Shaping a nanobody against a bacterial rhodanese domain

The starting design is a 121-residue nanobody, modelled with all three of its binding loops (CDRs) against a bacterial rhodanese domain-containing protein. Every structure and every verdict on binding here comes from computation, not experiment.

Target: MTKWILILGLLFSSLAAHAGLNNISNQELQQLLDQGVPIIDVRRPEEWKQTGVVEGSHLMTFFDKKGNYDVRKWLQGLSEIADQDEPFILICRTGNRTEIIGRFLANKLKFGQVYNVEKGITHWISKGNPVVK

Starting nanobody: QVQLQESGGGLVQAGGSLRLSCAASRSDYAIFGANWYRQPPGMQRELVATIDLDDNTKYADSVKGRFTISRDRARNTVYLQMNSLKPEDTGVYYCNALLIDFDTLGRPNYWGQGTQVTVSS

Modelled complex:
């Protein structure tokens, strides 16, 4: 079966529950980064300063310190990075914020290739992987 | 309708351990943040532990080092691991959670019904 048939089936098949968000390991993250897939760090600026970020990250806060958000403004930023069918990676501290955001994007807004770094940047760093400040 | 399902309470000897669970009943909600409260016999309800959306935790001084709050996203559940239990830990334990609706991103607040913890000397 060719990749085109699978992609077409996923895009137009709406009768079953949508598979939704793709949770990925550090190894899978590195593979996607090597392929040039954009990565979005949804944390707050003080968190970026504290830990650094994965090199090449788009820095786009979703939840402020009080947990408030502006979905429309955030989606305008996303539209500069990826179209609805293009892949992108979400990262936060531990994966919790990005699972929420990623499930919303994948399931409600029907983004086709949403990836979540399952254990966040904390796990990435703990395994000796690089960040930039 | 979403509910918080508490479990894991019971009777335990001093020095023992219990693990309380608080699960959101619907998979289309996530736990945005959660608190464990307890109400000792004849006393006011008090905050025991918190976990926020970023997995930052805070604890009451009386339980630091003995209790651990944690999250399991796969099970849509927050736990309170209670070690080195003392008779003064006796009370009804309540889960309080701010949930988030994946469809609307609304954030309703819920309380569990409470689970009894009794620590015998």
């Amino acid at each position: 079966m060719t990749k085109w048939i699978l992609i077409l089936g996923l895009l137009f098949s709406s009768l079953a529950a949508h598979a939704g968000l793709n949770n990925i390991s550090n190894q899978e993250l590195q593979q996607l980064l090597d392929q040039g897939v954009p990565i979005i760090d949804v944390r707050r600026p003080e968190e970026w300063k504290q830990t650094g970020v994965v090199e090449g990250s788009h820095l786009m806060t979703f939840f402020d310190k009080k947990g408030n958000y502006d979905v429309r403004k955030w989606l305008q930023g996303l539209s500069e990075i990826a179209d609805q069918d293009e892949p992108f990676i979400l990262i936060c501290r531990t994966g919790n914020r990005t699972e929420i955001i990623g499930r919303f994007l994948a399931n409600k807004l029907k983004f086709g290739q949403v990836y979540n770094v399952e254990k966040g940047i904390t796990h990435w760093i703990s395994k000796g992987n690089p960040v930039v400040k | 309708q979403v509910q918080l399902q508490e479990s894991g309470g019971g009777l335990v000897q001093a020095g023992g351990s219990l693990r309380l669970s608080c699960a959101a009943s619907r998979s289309d909600y996530a736990i945005f943040g959660a608190n464990w409260y307890r109400q000792p016999p004849g006393m006011q309800r008090e905050l025991v532990a918190t976990i926020d959306l970023d997995d930052n935790t805070k604890y009451a001084d009386s339980v630091k080092g003995r209790f651990t709050i944690s999250r399991d996203r796969a099970r849509n559940t927050v736990y309170l691991q209670m070690n080195s239990l003392k008779p003064e830990d006796t009370g009804v334990y309540y889960c309080n959670a701010l949930l988030i609706d994946f469809d609307t991103l609304g954030r309703p607040n819920y309380w569990g019904q409470g689970t009894q913890v009794t620590v015998s000397s």

Numbering runs sequentially along each chain, not by an antibody scheme. CDR2 faces the target's Arg44, Arg93 and Arg97, CDR3 lies across its Phe62, Tyr69, Ile100 and Phe104, and CDR1 reaches its Phe63 and Arg103. The framework's Arg73 forms a salt bridge with target Glu99.

Each step mutates the parent, the best design so far, and is compared with it. Mutated residues always belong to the nanobody, and the residues they touch belong to the target.

Step 1. What happens with alanine in place of Ser27 and glycine in place of Asn56? Ser27 hydrogen-bonds to Arg103 through its backbone, and Asn56 hydrogen-bonds to Arg93.

Prediction: The pair is tolerated, ranking about level, and the parent stays. Ala27 keeps the backbone bond, which needs no particular side chain. Gly56 loses its bond, suggesting that this contact contributes little or is offset by nearby rearrangements.

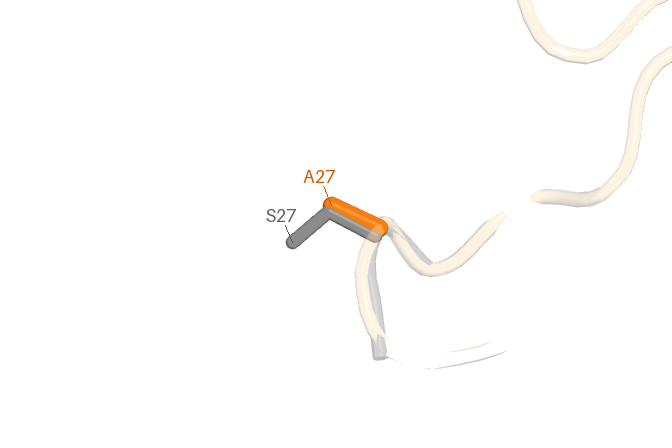
Alanine in place of Ser27, with no target residue near enough to draw; close-ups show old side chains gray, new ones orange and target residues blue. These views use one predicted model apiece and draw its polar contacts as dashes; a bond that most other predictions lack is treated as absent in the text.

Step 2. How does valine fare in place of Leu105? This CDR3 leucine rests against Phe62, Tyr69 and Phe104, and its backbone hydrogen-bonds to Tyr69.

Prediction: The variant ranks worse. Val105 only grazes Tyr69. Though still hydrophobic, valine is probably too short to reach into this aromatic cluster.

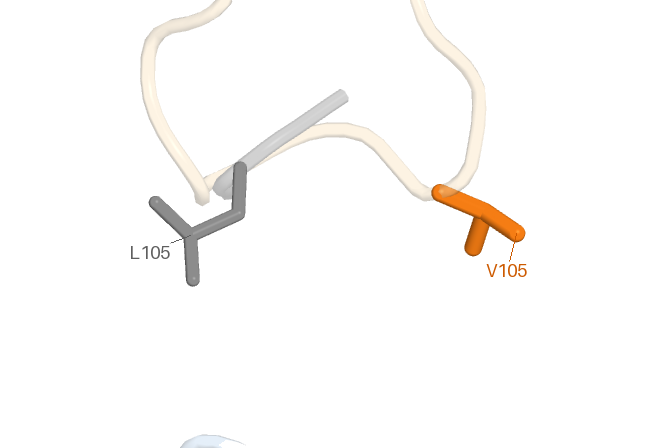
Valine in place of Leu105, with the old nanobody laid onto the new pose and no target residue near enough to draw.

Step 3. What about aspartate in place of Asn56 and lysine in place of Arg107? Asn56 hydrogen-bonds to Arg93, while Arg107 bonds to Asn68 and the backbone of Gly67.

Prediction: Modelled affinity rises, and this becomes the parent. Asp56 makes a salt bridge with Arg93, and Lys107 lies against Gly67. Adding an acid beside an arginine-rich patch is a plausible source of the gain, though neither mutation is tried alone.

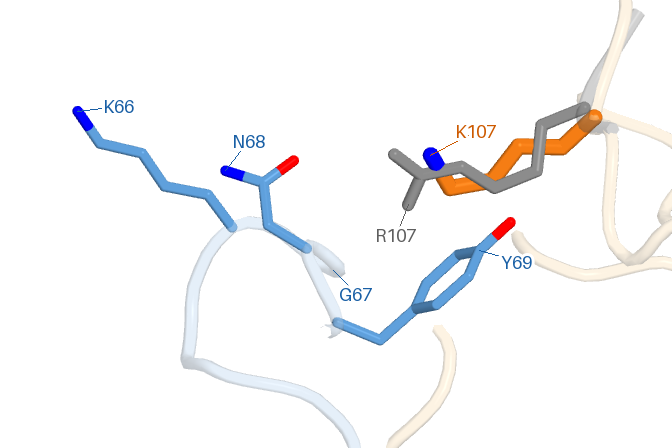
Lysine in place of Arg107, with target Lys66, Gly67, Asn68 and Tyr69.

Step 4. What follows from isoleucine in place of Lys107, which lies against Gly67?

Prediction: The mutation is predicted to impair binding. Ile107 leaves Gly67 and merely brushes Tyr69. Long, flexible, polar-tipped side chains such as lysine and arginine seem better suited to reaching this target loop.

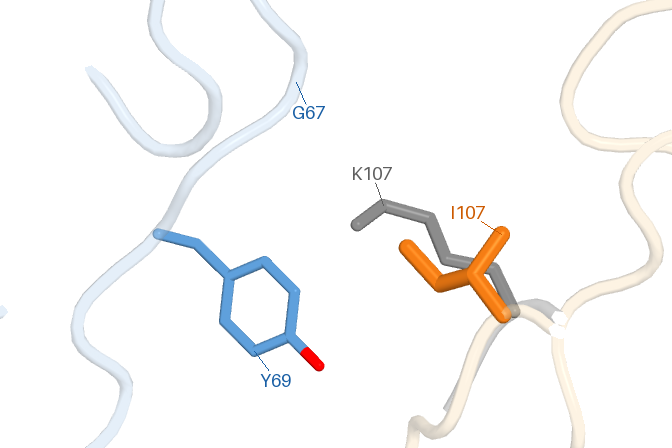
Isoleucine in place of Lys107, with target Gly67 and Tyr69.

Step 5. What comes of serine in place of Asp28 and lysine in place of Asp55? Asp28 sits at the fringe of Arg103, and Asp55 makes only glancing contact with Thr94 and Asn96.

Prediction: By the model, this variant is far less likely to bind, and no reliable pose emerges. The slight old contacts do not explain this. Removing two acids and adding a base may be unfavorable near so many target arginines.

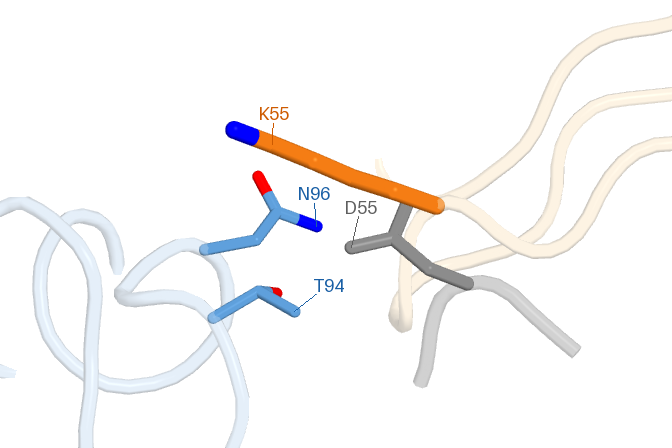
Lysine in place of Asp55, with target Thr94 and Asn96.

Step 6. How does the design respond to aspartate in place of Leu53 and tryptophan in place of Asp103? Leu53 touches Phe63 and Arg97 and makes a backbone bond to Asn96. In this parent, Asp103 hardly meets Phe104 and Lys108.

Prediction: It ranks far worse. Asp53 gains a salt bridge with Arg97 but leaves Phe63, and Trp103 leans on Phe104, Lys108 and Leu109. Meanwhile the nanobody's Asp54 loses its bridge to target Arg44. A charge at 53 may fit poorly, but either mutation could be responsible.

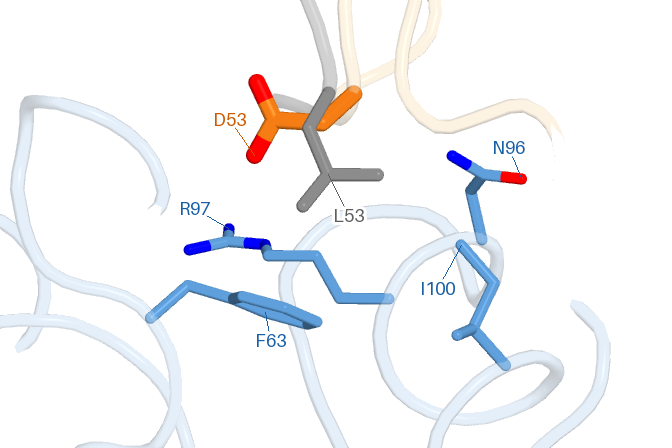
Aspartate in place of Leu53, with target Phe63, Asn96, Arg97 and Ile100.

Step 7. And what of isoleucine in place of Leu53, the residue lying against Phe63 and Arg97?

Prediction: This mutation is predicted to be advantageous and is carried forward. Ile53 keeps the backbone bond, gives up Phe63 and nestles against Asn96, Arg97 and the target's Ile100. The two side chains are isomers, so branching nearer the backbone probably fits this stretch of helix better.

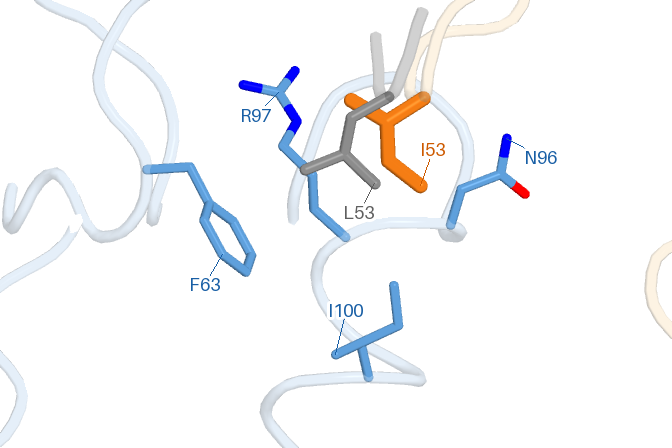
Isoleucine in place of Leu53, with target Phe63, Asn96, Arg97 and Ile100.

Step 8. What do asparagine in place of Ser27 and valine in place of Phe102 do? Ser27 has its backbone bond to Arg103, and Phe102 covers Arg103 and the target's Ile100.

Prediction: Computed affinity falls. Asn27 loses the bond, and Val102 holds Arg103 but no longer reaches Ile100. Reduced hydrophobic contact may be the cost, although the two effects cannot be separated.

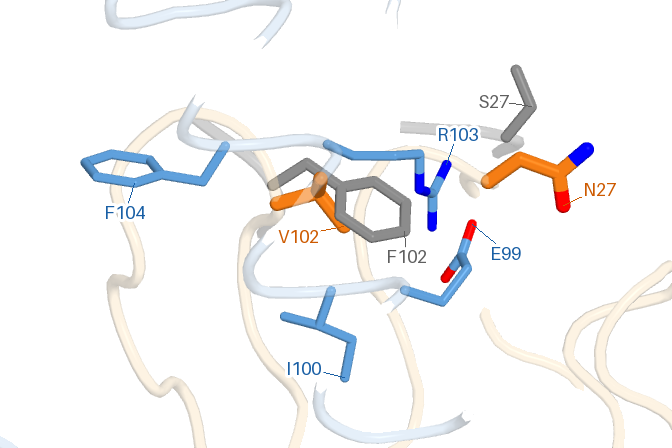
Valine in place of Phe102 and asparagine in place of Ser27, with target Glu99, Ile100, Arg103 and Phe104.

Step 9. What is the effect of proline in place of Ile53, which fits against Asn96, Arg97 and the target's Ile100?

Prediction: Proline ranks worse. The backbone bond to Asn96 survives, but the packing disappears, suggesting that the side chain's fit matters beyond that bond.

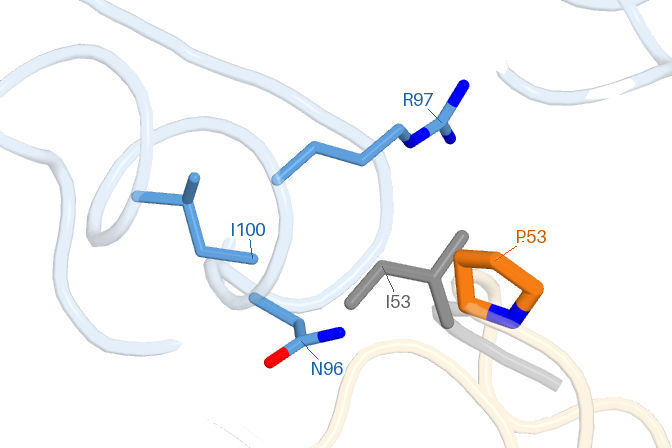
Proline in place of Ile53, with target Asn96, Arg97 and Ile100.

Step 10. What happens with phenylalanine in place of Ala30 and aspartate in place of Ile53? Both old residues touch the target's Ile100, and Ile53 also meets Asn96 and Arg97.

Prediction: The pair is predicted to be very damaging, and the pose shifts. Phe30 contacts Ile100 and Arg103, while Asp53 bridges to Arg97. Both variants carrying Asp53 fare badly despite that bridge, hinting at a preference for a nonpolar residue, though added bulk at 30 may contribute.

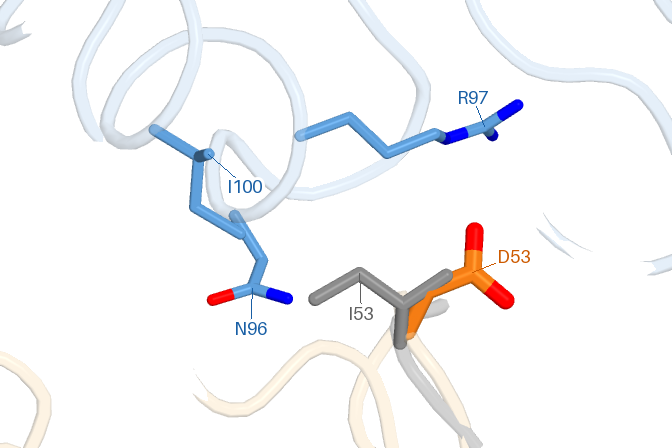
Aspartate in place of Ile53, with target Asn96, Arg97 and Ile100.

Step 11. How about tyrosine in place of Asp54 and tryptophan in place of Gly106? Asp54 forms salt bridges with Arg44 and Arg97 and touches Arg93, but sits near the like-charged Glu47. Gly106 only skims Tyr69.

Prediction: Binding is expected to weaken. Tyr54 lies against Arg44 and Arg97 and hydrogen-bonds to Arg44 and the backbone of Asp64, while Trp106 adds no real contact. Those neutral interactions probably cannot replace two salt bridges.

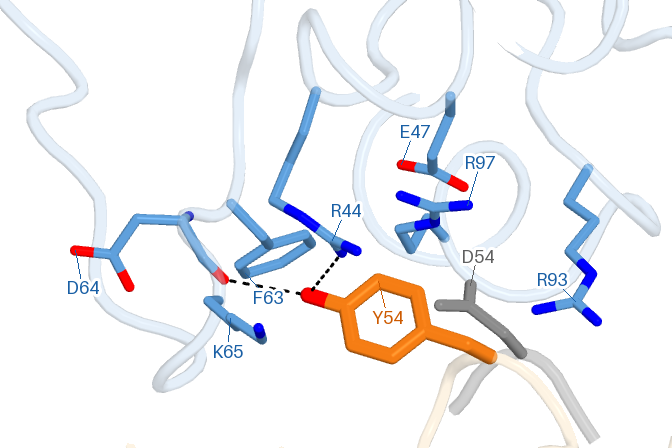
Tyrosine in place of Asp54, with target residues including Arg44, Glu47, Asp64, Arg93 and Arg97.

Step 12. What results from arginine in place of Ile53 and asparagine in place of Asp54? These neighbors supply packing along the Asn96 helix and the bridges to Arg44 and Arg97, respectively.

Prediction: Predicted affinity falls steeply. Arg53 reaches Phe63 and the backbone of Asp64 and Lys65, but brings positive charge close to Arg44. Asn54 hydrogen-bonds to Arg97 with neither bridge left. Together they likely spoil the charge match.

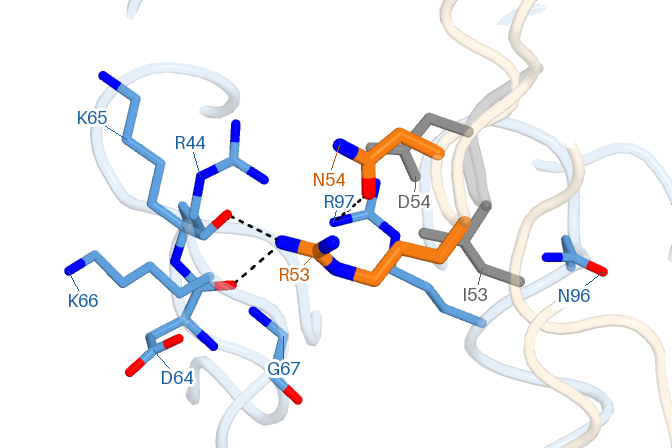
Arginine in place of Ile53 and asparagine in place of Asp54, with target residues including Arg44, Asp64, Lys65, Asn96 and Arg97.

Step 13. What about glutamate in place of Asp54, the partner of Arg44 and Arg97, with tryptophan in place of Phe102, which covers Arg103 and the target's Ile100?

Prediction: The combination ranks far worse. Glu54 retains both bridges. Trp102 spreads over Phe62, Tyr69, Ile100 and Phe104, while the nanobody's Leu105 loses target Phe62 and Phe104. The large ring may be displacing that leucine, though the longer acid could also be a poor fit.

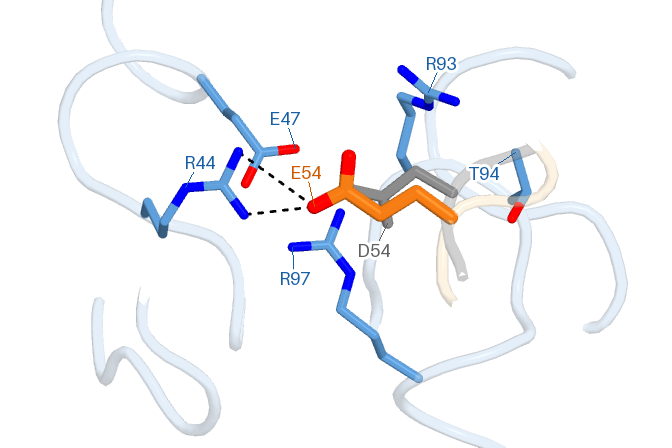
Glutamate in place of Asp54, with target Arg44, Glu47, Arg93, Thr94 and Arg97.

Step 14. How does valine fare in place of both Ile53 and Phe102? Each touches the target's Ile100, with Ile53 also on Asn96 and Arg97, and Phe102 on Arg103.

Prediction: The model finds this variant less likely to bind. Val53 keeps its backbone bond but packs against Arg97 alone, and Val102 touches only Arg103. Valine may be too small at one or both sites.

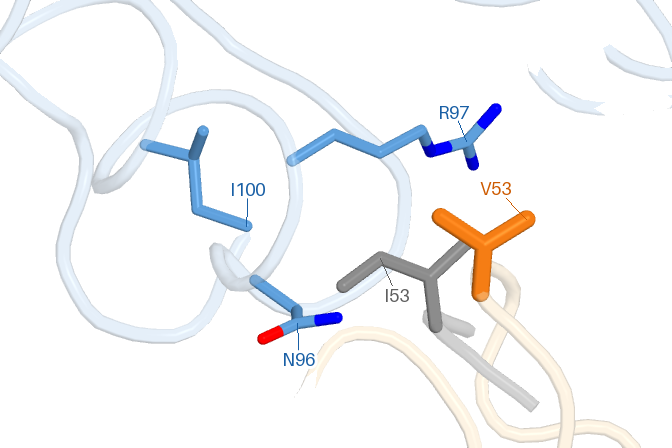
Valine in place of Ile53, with target Asn96, Arg97 and Ile100.

Step 15. What follows from isoleucine in place of Phe102 and lysine in place of Gly106? Phe102 rests on Arg103 and the target's Ile100, while Gly106 is at the edge of Tyr69.

Prediction: The pair is predicted to improve binding and becomes the parent. Ile102 preserves both contacts, Lys106 scarcely meets Tyr69, and Ile53 slips off the target's Ile100. The contacts do not explain the gain, and neither mutation can claim it alone.

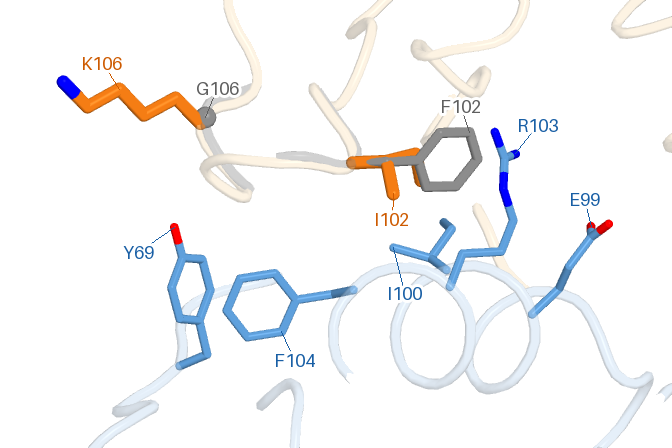
Isoleucine in place of Phe102 and lysine in place of Gly106, with target Tyr69, Glu99, Ile100, Arg103 and Phe104.

Step 16. What comes of leucine in place of Ile53 and valine in place of Asp54? Ile53 now lies against Asn96 and Arg97, and Asp54 still bridges Arg44 and Arg97.

Prediction: The variant ranks far worse, and the model cannot place it with confidence. Since earlier parents carry Leu53, losing the acid at 54 is the likelier cause.

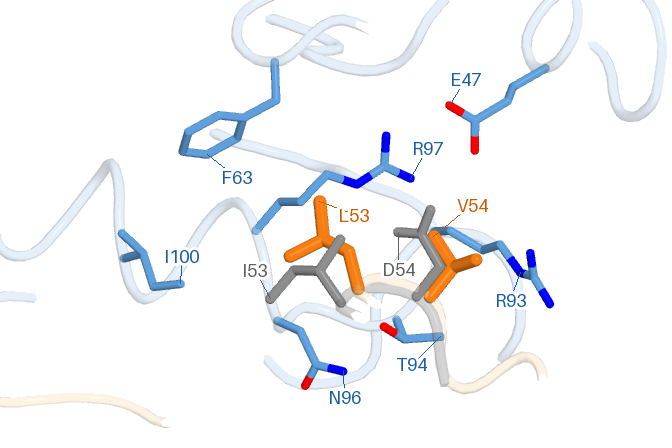
Leucine in place of Ile53 and valine in place of Asp54, laid onto the earlier design's pose with target residues including Glu47, Phe63, Arg93 and Arg97.

The best design overall comes from step 15 and carries Ile53, Asp56, Ile102, Lys106 and Lys107. It ranks far better than the start, with a confidently predicted interface.

Final nanobody: QVQLQESGGGLVQAGGSLRLSCAASRSDYAIFGANWYRQPPGMQRELVATIDIDDDTKYADSVKGRFTISRDRARNTVYLQMNSLKPEDTGVYYCNALLIDIDTLKKPNYWGQGTQVTVSS

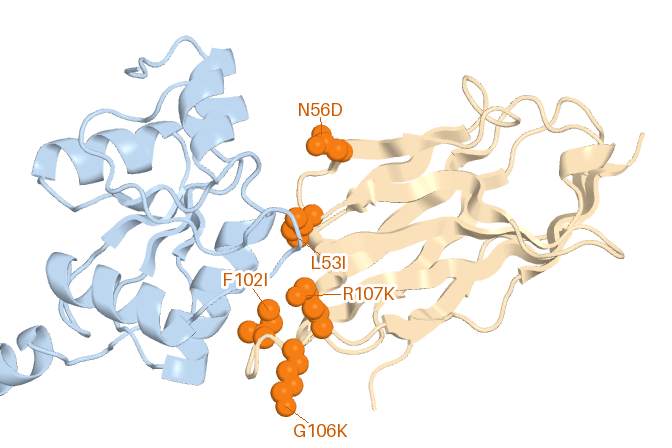
The whole final complex, with the target pale blue, the nanobody pale orange and the side chains that differ from the start as orange spheres.

Against this target, the predictions favor an acidic CDR2, with Asp54 facing target Arg44 and Arg97 and Asp56 facing target Arg93. Every variant replacing Asp54 ranks lower, although each carries a second mutation. Beside these acids, position 53 does best with isoleucine against the target's helix.

In CDR3, the predictions favor Leu105 in the target's aromatic cluster, a mid-sized hydrophobic residue at 102 over target Ile100 and Arg103, and a long basic residue at 107 beside target Gly67. The nanobody's Phe32, Arg73 and Ile100 also carry the modelled interface, but are never varied.

The computed results argue against proline at 53, valine at 105 and isoleucine at 107. On the weaker evidence of paired mutations, they also discourage a charge at 53, added positive charge in CDR2, and valine or tryptophan at 102.